# A minibinder against a DUF4178 domain-containing protein

The starting design is a helical minibinder that lays its third helix across a DUF4178 domain-containing protein from an unclassified Planctomycetota bacterium. Structures and outcomes alike are computed, so every statement about binding is a prediction, not a measurement.

Target sequence: MWWQWGLYGFGGLLFVLIVAGWRPVRSVLREIRTERARELFHLQRERLELKFYELARKSGKPRGLRWIDADWEDSVKYVRERRSGDMVALVGITVRFEAVPGEGMEDNPNVSNPRDATAVFNYHRGRWITEGRALFNMSPDTAIDRYHDDYEPVPAPEPNR

Starting design: SMSDAEYRRLLNEVTRLLQQMARDGASDADIFQAAEDFIAENGVSEEDGLIFRIVAEAVVSAR

Predicted structure:
Amino acid sequence: MWWQWGLYGFGGLLFVLIVAGWRPVRSVLREIRTERARELFHLQRERLELKFYELARKSGKPRGLRWIDADWEDSVKYVRERRSGDMVALVGITVRFEAVPGEGMEDNPNVSNPRDATAVFNYHRGRWITEGRALFNMSPDTAIDRYHDDYEPVPAPEPNR
Amino acid sequence: SMSDAEYRRLLNEVTRLLQQMARDGASDADIFQAAEDFIAENGVSEEDGLIFRIVAEAVVSAR
């Protein structure tokens, strides 16, 4: 009779310990996946840059301009998108444009000025992808500050860790 | 996404606005701020907003 209370107390304790142990295990697994994603981005960086540029040029955006060059910064800022939990890589670029004839920009001398932007890459289903999305007139740090409601910063260790 | 007709309308409107401000003697800062306000008021995307900023730069540099 009184041993039944001991069994309920033991079962309750085991449940609490399992639930408590789940959180550290999930944290470690998440950290491992984060590090794997960083390594993969580094390994695939050049392919991703070329894909980004191809898609950005094909997008027709910004309207009335043609992409003629992009210079890539070496550093990467990683964030986690709060809604999906997916990692995002942000890379600074400097873009150069020329005016598309007949679109209203051909007489603007400032079209040729280099433009700072942030290229966006997403880690989805175990692979890095890009849609050629550029965040113009901001560095990766500025983008993180501006979209802090959407992005949670991920501390960036050395690229070869 | 914004239609091409709406985009051209907004581009023409902002160009006229900023050129008029320049003729009225507005400061460079006021011209740039007007471009940013125009982008925000019209819900202009980041990509299209770059064009409006480049128009503001041309208006400022022309004087």

Along that helix, binder Leu50, Ile51 and Ile54 meet a largely nonpolar target surface that includes Pro62, Leu65, Phe97, Met105, Val111 and Phe136. Around them, binder Glu46, Asp48 and Glu57 form salt bridges with target Arg146, Arg63 and Arg115, respectively. The binder's N-terminal region also gathers around target Arg63, while the far end of the third helix hydrogen-bonds to target Asn110. Each round alters the running best, initially this design, and is compared with it.

Round 1. E46Q and D48Q replace acids with neutral amides. Binder Glu46 pairs with target Arg146 and hydrogen-bonds to Tyr147, while binder Asp48 pairs with target Arg63. Predicted affinity decreases sharply, and the starting design stays. The variant has no reliable placement on the target. Lost attraction to the arginines is a plausible cause, though the changes cannot be judged separately.

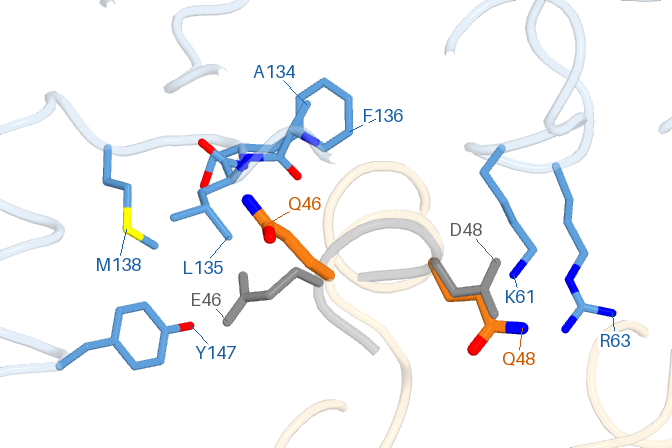
E46Q and D48Q, laid onto the earlier design's pose near target Arg63, Phe136 and Tyr147, with old side chains gray, new ones orange and target residues blue. Each close-up shows one of several predicted models, with close polar atoms joined by dashes; some don't hold up in repeat predictions, and the text doesn't count them.

Round 2. L50R puts a long cationic side chain where the binder's leucine rests against target Phe97 and Phe136. The result is a large decrease in predicted affinity, with no dependable binding position, and leucine is retained. This aromatic patch, with target Arg115 nearby, probably cannot repay the cost of taking a positive charge out of water.

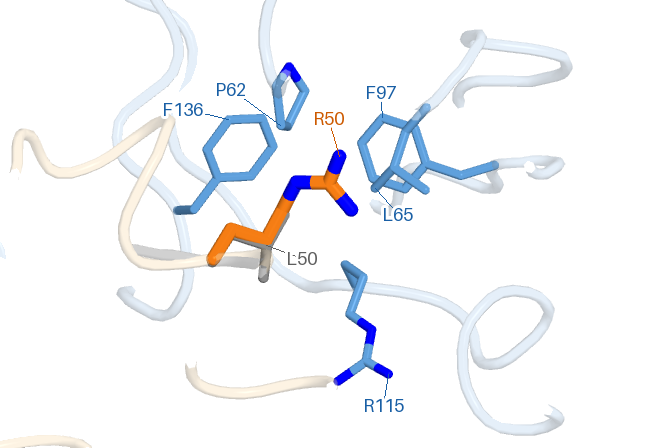
L50R, laid onto the earlier design's pose beside target Phe97, Arg115 and Phe136.

Round 3. L11I, E57D and A58R come together. Binder Leu11 grazes target Glu103, Glu57 pairs with target Arg115, and Ala58 makes a backbone hydrogen bond to target Asn110. Predicted affinity decreases, so none is kept. Binder Asp57 preserves the salt bridge and Arg58 reaches target Asn108, but Ile11 makes no lasting contact. Binder Ile54 loses its backbone hydrogen bond to target Asn108, and binder Arg53 comes close to the like-charged target Arg146. Either shift could contribute.

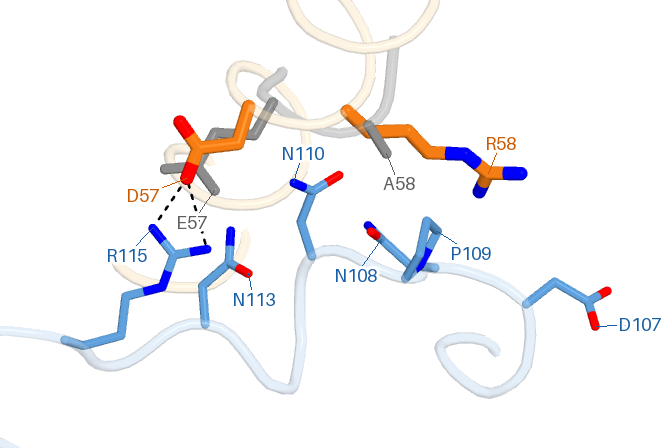
E57D and A58R near target Asn108, Asn110 and Arg115.

Round 4. E47P, L50Y and I54Q alter the third helix. Binder Glu47 lies against target Lys61, Leu50 against the target's phenylalanines, and Ile54 against target Met105, Asn110, Val111 and Arg115. Predicted affinity decreases steeply, and the changes are dropped. No convincing complex emerges. Polar groups on the nonpolar face may be responsible, as may the backbone constraint of proline.

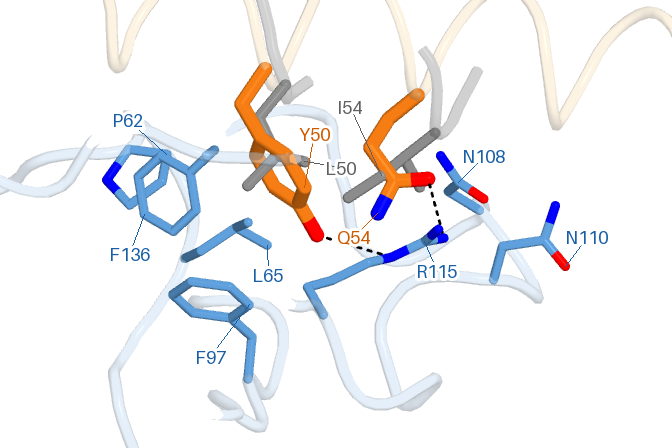
L50Y and I54Q among target Phe97, Asn110, Arg115 and Phe136.

Round 5. A58G removes the methyl group from a binder residue whose backbone hydrogen-bonds to target Asn110. Predicted affinity increases, and the variant becomes the running best. Binder Gly58 only brushes target Asn108 and Asn110, and binder Glu46 loses its hydrogen bond to target Tyr147. These contacts do not explain the gain.

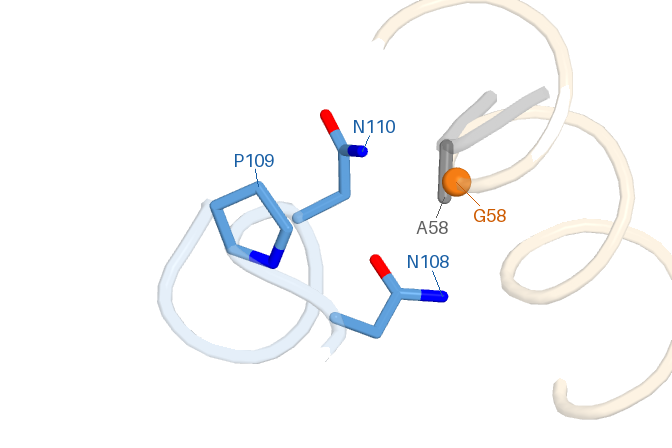
A58G beside target Asn108, Pro109 and Asn110.

Round 6. G58H places an imidazole ring where the binder's glycine skims target Asn108 and Asn110. Predicted affinity is essentially unchanged, and glycine stays. Binder His58 leans on target Asn108 and Pro109 and makes a backbone hydrogen bond to Asn110. There appears to be room here, so small size alone is unlikely to explain glycine's advantage over alanine.

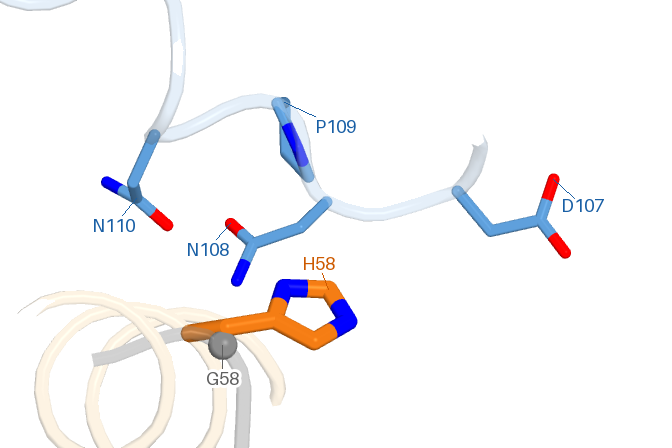
G58H beside target Asn108, Pro109 and Asn110.

Round 7. E46D, V55P and E57K act on binder Glu46, paired with target Arg146, on Val55, touching target Met105, and on Glu57, paired with target Arg115. A large decrease in predicted affinity follows, leaving the running best in place. The position of the binder becomes uncertain. Lysine would face a like charge, and proline in mid-helix removes a backbone hydrogen-bond donor, so either could be damaging.

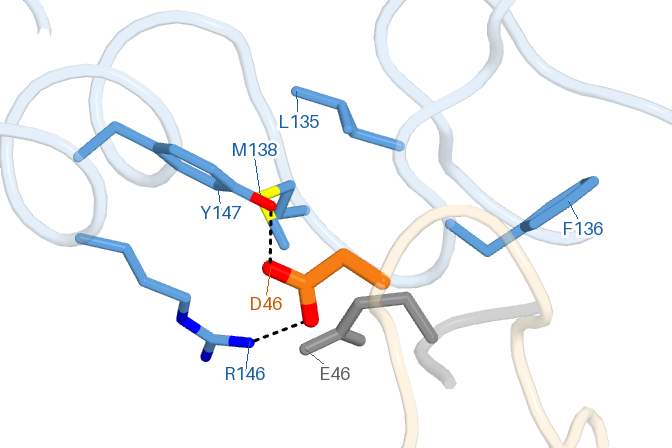
E46D near target Phe136, Arg146 and Tyr147.

Round 8. E47D shortens a binder acid lying against target Lys61 and Phe136, and G49A adds a methyl group at a position with no steady target contact. Predicted affinity increases, and both are carried forward. Binder Asp47 only grazes target Lys61 and Pro62, and binder Leu50 takes over from Ile51 in touching Pro62. Binder Arg8 loses a salt bridge to target Glu103. Alanine may steady the helix, but the contacts offer no clear explanation, and neither change is tested alone.

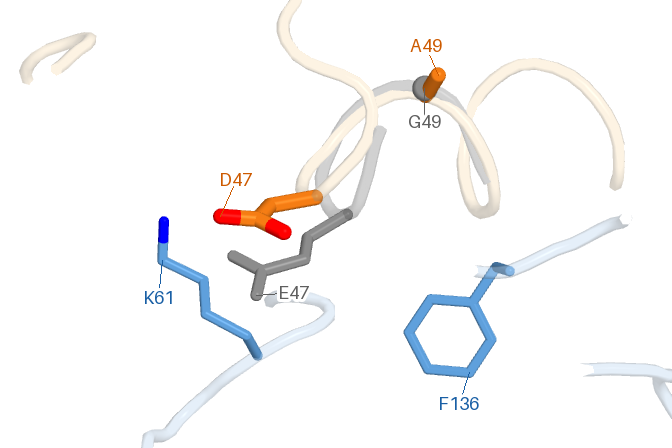
E47D and G49A with target Lys61 and Phe136.

Round 9. The changes are D47F, D48E and L50H. Binder Asp47 grazes target Lys61 and Pro62, Asp48 pairs with target Arg63, and Leu50 contacts target Pro62, Phe97, Arg115 and Phe136. Predicted affinity decreases greatly, and all are discarded. Binder Phe47 gains packing and Glu48 keeps the salt bridge, but His50 no longer reaches target Pro62 or Phe97. Binder Glu46 also loses its pairing with target Arg146. A more polar residue at position 50, covering less of the patch, is a likely contributor.

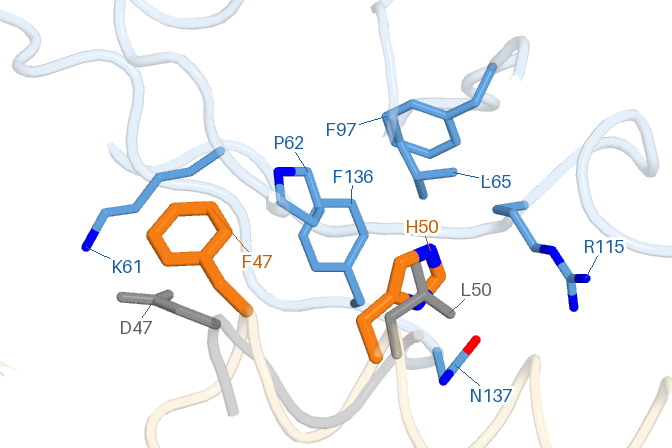
L50H and D47F near target Lys61, Pro62, Phe97 and Phe136.

Round 10. Y7F, L11F and I51P span the first and third helices. Binder Tyr7 lies on target Arg63 and hydrogen-bonds to its backbone, Leu11 has no steady partner, and Ile51 touches target Leu65 and Met105. Predicted affinity increases, making this the running best. Binder Phe7 stays on target Arg63, Phe11 reaches target Gly104 and Met105, and Pro51 sits against target Pro62 and Met105. New salt bridges join binder Arg8 to target Glu103 and binder Asp48 to target Lys61, while binder Val55 leaves target Met105. Closer engagement of the target's loops may explain the gain, which belongs to the changes as a set.

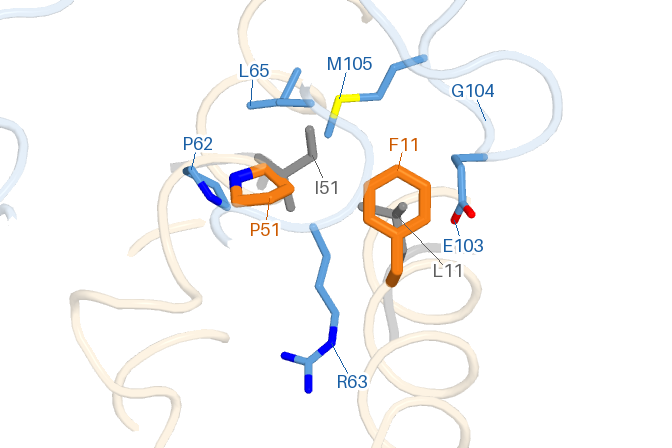
I51P and L11F near target Pro62, Gly104 and Met105.

Round 11. S3Y, F7A and L50D replace binder Ser3, which grazes target Arg63, Phe7, which rests on it, and Leu50, which covers the target's aromatic patch. Predicted affinity decreases sharply, and the running best stands. No trustworthy arrangement is found. Burying aspartate against phenylalanines is probably costly, and alanine would offer target Arg63 much less surface.

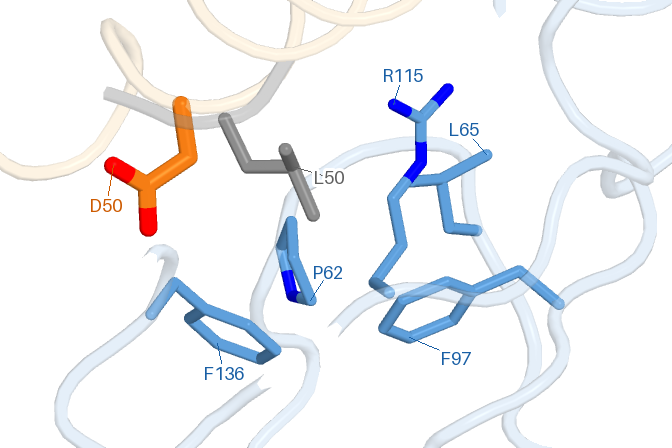
L50D among target Pro62, Phe97 and Phe136.

Round 12. S1A, E57D and S61D affect the two ends of the binder. Its Ser1 brushes target Lys61, Glu57 pairs with target Arg115, and Ser61 hydrogen-bonds to target Asn110. There is a decrease in predicted affinity, and nothing is kept. Both aspartates preserve the polar links, but binder Ala1 has no steady contact and Leu50 loses target Phe136. E57D also features in round 3, so the shorter acid may draw the helix into a poorer position, although it is never tested alone.

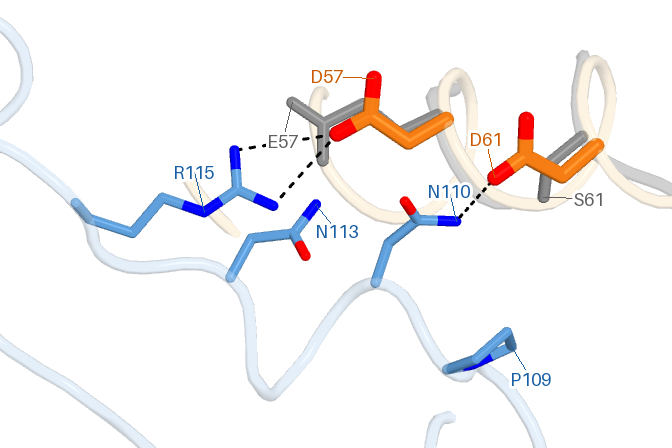
E57D and S61D near target Asn110 and Arg115.

Round 13. E46V, I54L and E57Q are combined. Binder Glu46 now only skims target Phe136, Arg146 and Tyr147, Ile54 nestles among target Met105, Asn110, Val111 and Arg115, and Glu57 pairs with that arginine. Predicted affinity decreases, and the earlier residues remain. Binder Val46 touches target Leu135, and Leu54 keeps the isoleucine's partners while adding target Leu65. Binder Gln57, however, offers target Arg115 only a neutral hydrogen bond, suggesting that the lost charge outweighs the added packing.

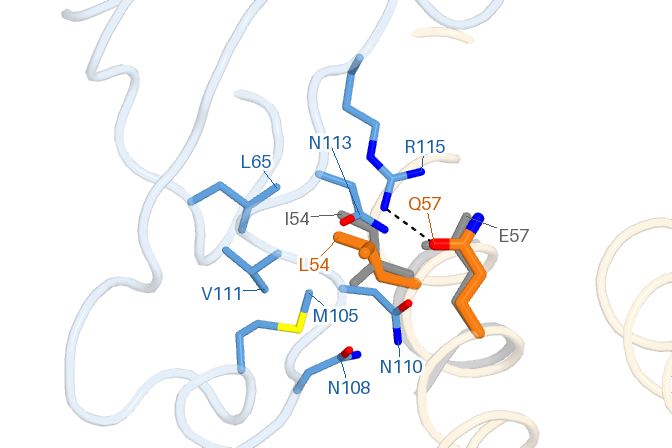
I54L and E57Q near target Leu65, Met105, Asn110 and Arg115.

Round 14. D48Q, P51Y and E57L replace binder Asp48, paired with target Lys61 and Arg63, Pro51, set against target Pro62 and Met105, and Glu57, paired with target Arg115. Predicted affinity decreases by a wide margin, so the variant is set aside. It finds no secure seat on the target. Salt bridges on both sides of the nonpolar face are probably lost, and tyrosine may be too bulky for the proline's place.

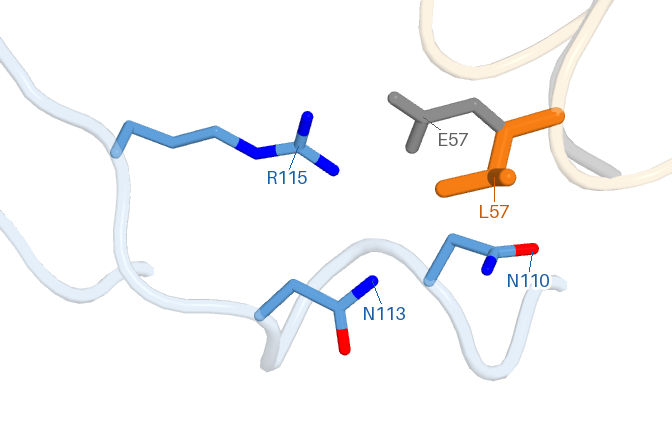
E57L, laid onto the earlier design's pose near target Asn110 and Arg115.

Round 15. F7Y restores the hydroxyl to the binder ring lying on target Arg63, and G58K adds a long side chain where glycine brushes target Asn108 and Asn110. Predicted affinity holds about level, and neither is adopted. Binder Tyr7 still rests on target Arg63, and Lys58 touches target Asn108 and hydrogen-bonds to the backbone of Asp107. Binder Arg8 loses its links to target Glu103, so gains and losses may cancel.

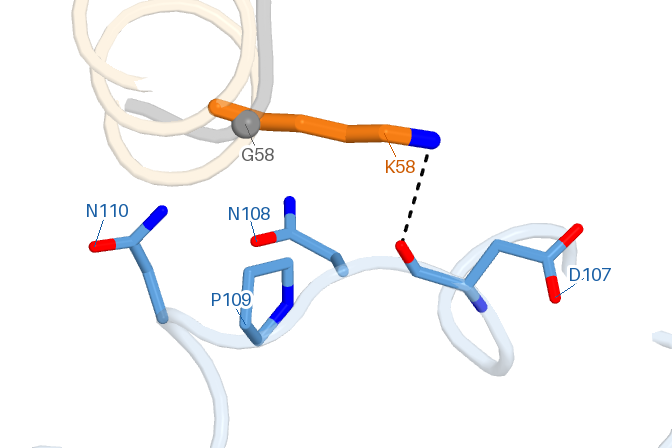
G58K beside target Asp107, Asn108 and Asn110.

Round 16. I54W enlarges the binder residue held among target Met105, Asn110, Val111 and Arg115. The decrease in predicted affinity is large, and isoleucine stays. The complex cannot be modelled with confidence. Tryptophan is also hydrophobic, so the likely problem is shape: its rigid indole may not fit a site that accommodates a branched aliphatic chain.

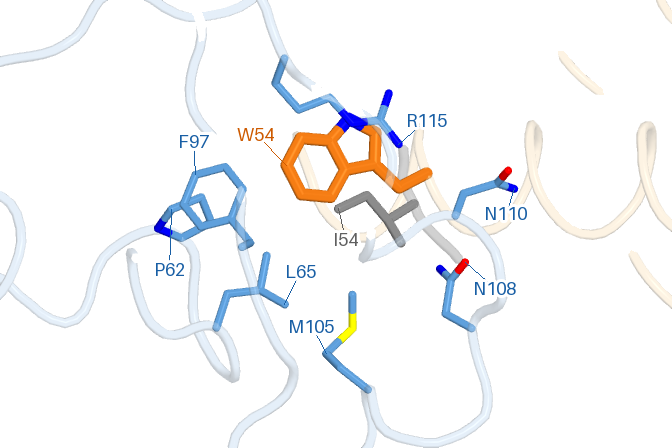
I54W among target Met105, Asn108, Asn110 and Arg115.

Round 17. L17E introduces an acid in the binder's first helix, where leucine has no steady contact with the target. Predicted affinity shows no real change, and leucine is kept. The glutamate finds no target partner either, which suggests that added negative charge does little away from the interface.

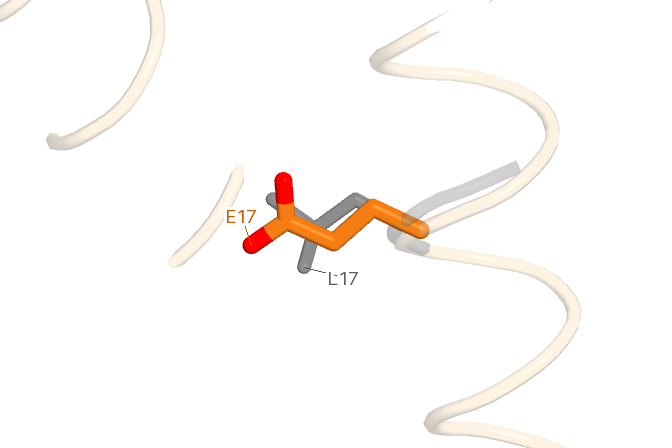
L17E, with no target residue close enough to be drawn.

Round 18. Q19K, E46Q and F52M come together. Binder Gln19 and Phe52 have no steady target contacts, and Glu46 lightly touches target Phe136, Arg146 and Tyr147. Predicted affinity increases, and all are carried forward. Binder Lys19 and Met52 remain off the interface, while Gln46 lies on target Leu135 and hydrogen-bonds to the backbone of Ala134 and Phe136. Binder Asp47 gains a salt bridge to target Lys61 and contact with Phe136, though binder Phe11 loses target Gly104 and Leu50 loses target Arg115. An amide can both donate and accept hydrogen bonds, which probably suits this strand, although the change is not isolated. Unlike in round 1, binder Asp48 is retained and Glu46 has no salt bridge left to lose.

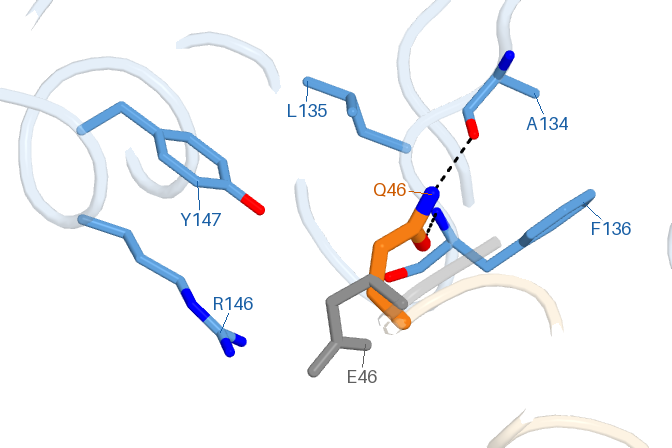
E46Q near target Ala134, Leu135 and Phe136.

The design from round 18 is the best overall, with a confidently modelled interface and a predicted affinity far above that of the start. It carries Y7F, L11F, Q19K, E46Q, E47D, G49A, I51P, F52M and A58G.

Final design: SMSDAEFRRLFNEVTRLLKQMARDGASDADIFQAAEDFIAENGVSQDDALPMRIVAEGVVSAR

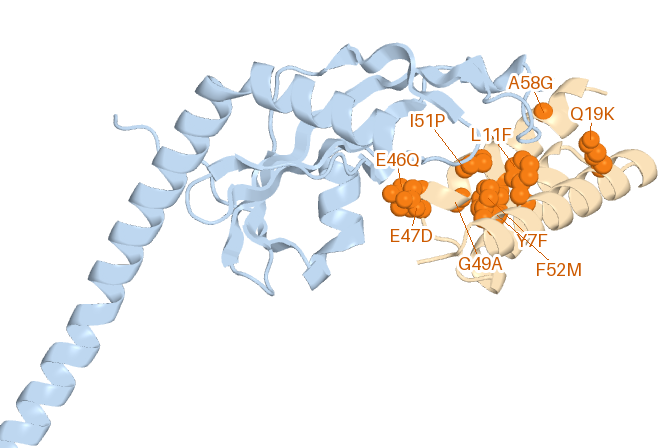
The whole final complex, with the target pale blue, the binder pale orange and side chains that differ from the start as orange spheres.

Against this target, the predictions favor a helix with a closely fitted nonpolar center. Binder Leu50 covers target Pro62, Phe97 and Phe136, and binder Ile54 sits against target Met105 and Val111. Both positions appear to need medium-sized aliphatic side chains. Arginine at 50 and tryptophan at 54 each sharply decrease predicted affinity on their own, and polar replacements fare badly in combination.

Around that center, the predictions favor acids facing the target's basic residues: binder Asp47 and Asp48 toward target Lys61 and Arg63, and binder Glu57 toward target Arg115. Every variant that alters position 48 or 57 has lower predicted affinity, though always alongside other changes. The best combination also has binder Gln46 against the target's strand backbone, compact Pro51 against target Pro62, and aromatic rings at binder positions 7 and 11 against target Arg63 and Met105. Position 58 is more permissive, with glycine, histidine and lysine giving similar predictions. The predictions argue against charge or excess bulk in the center, against removing the acids at 48 and 57, and against assuming that more contacts mean a better design.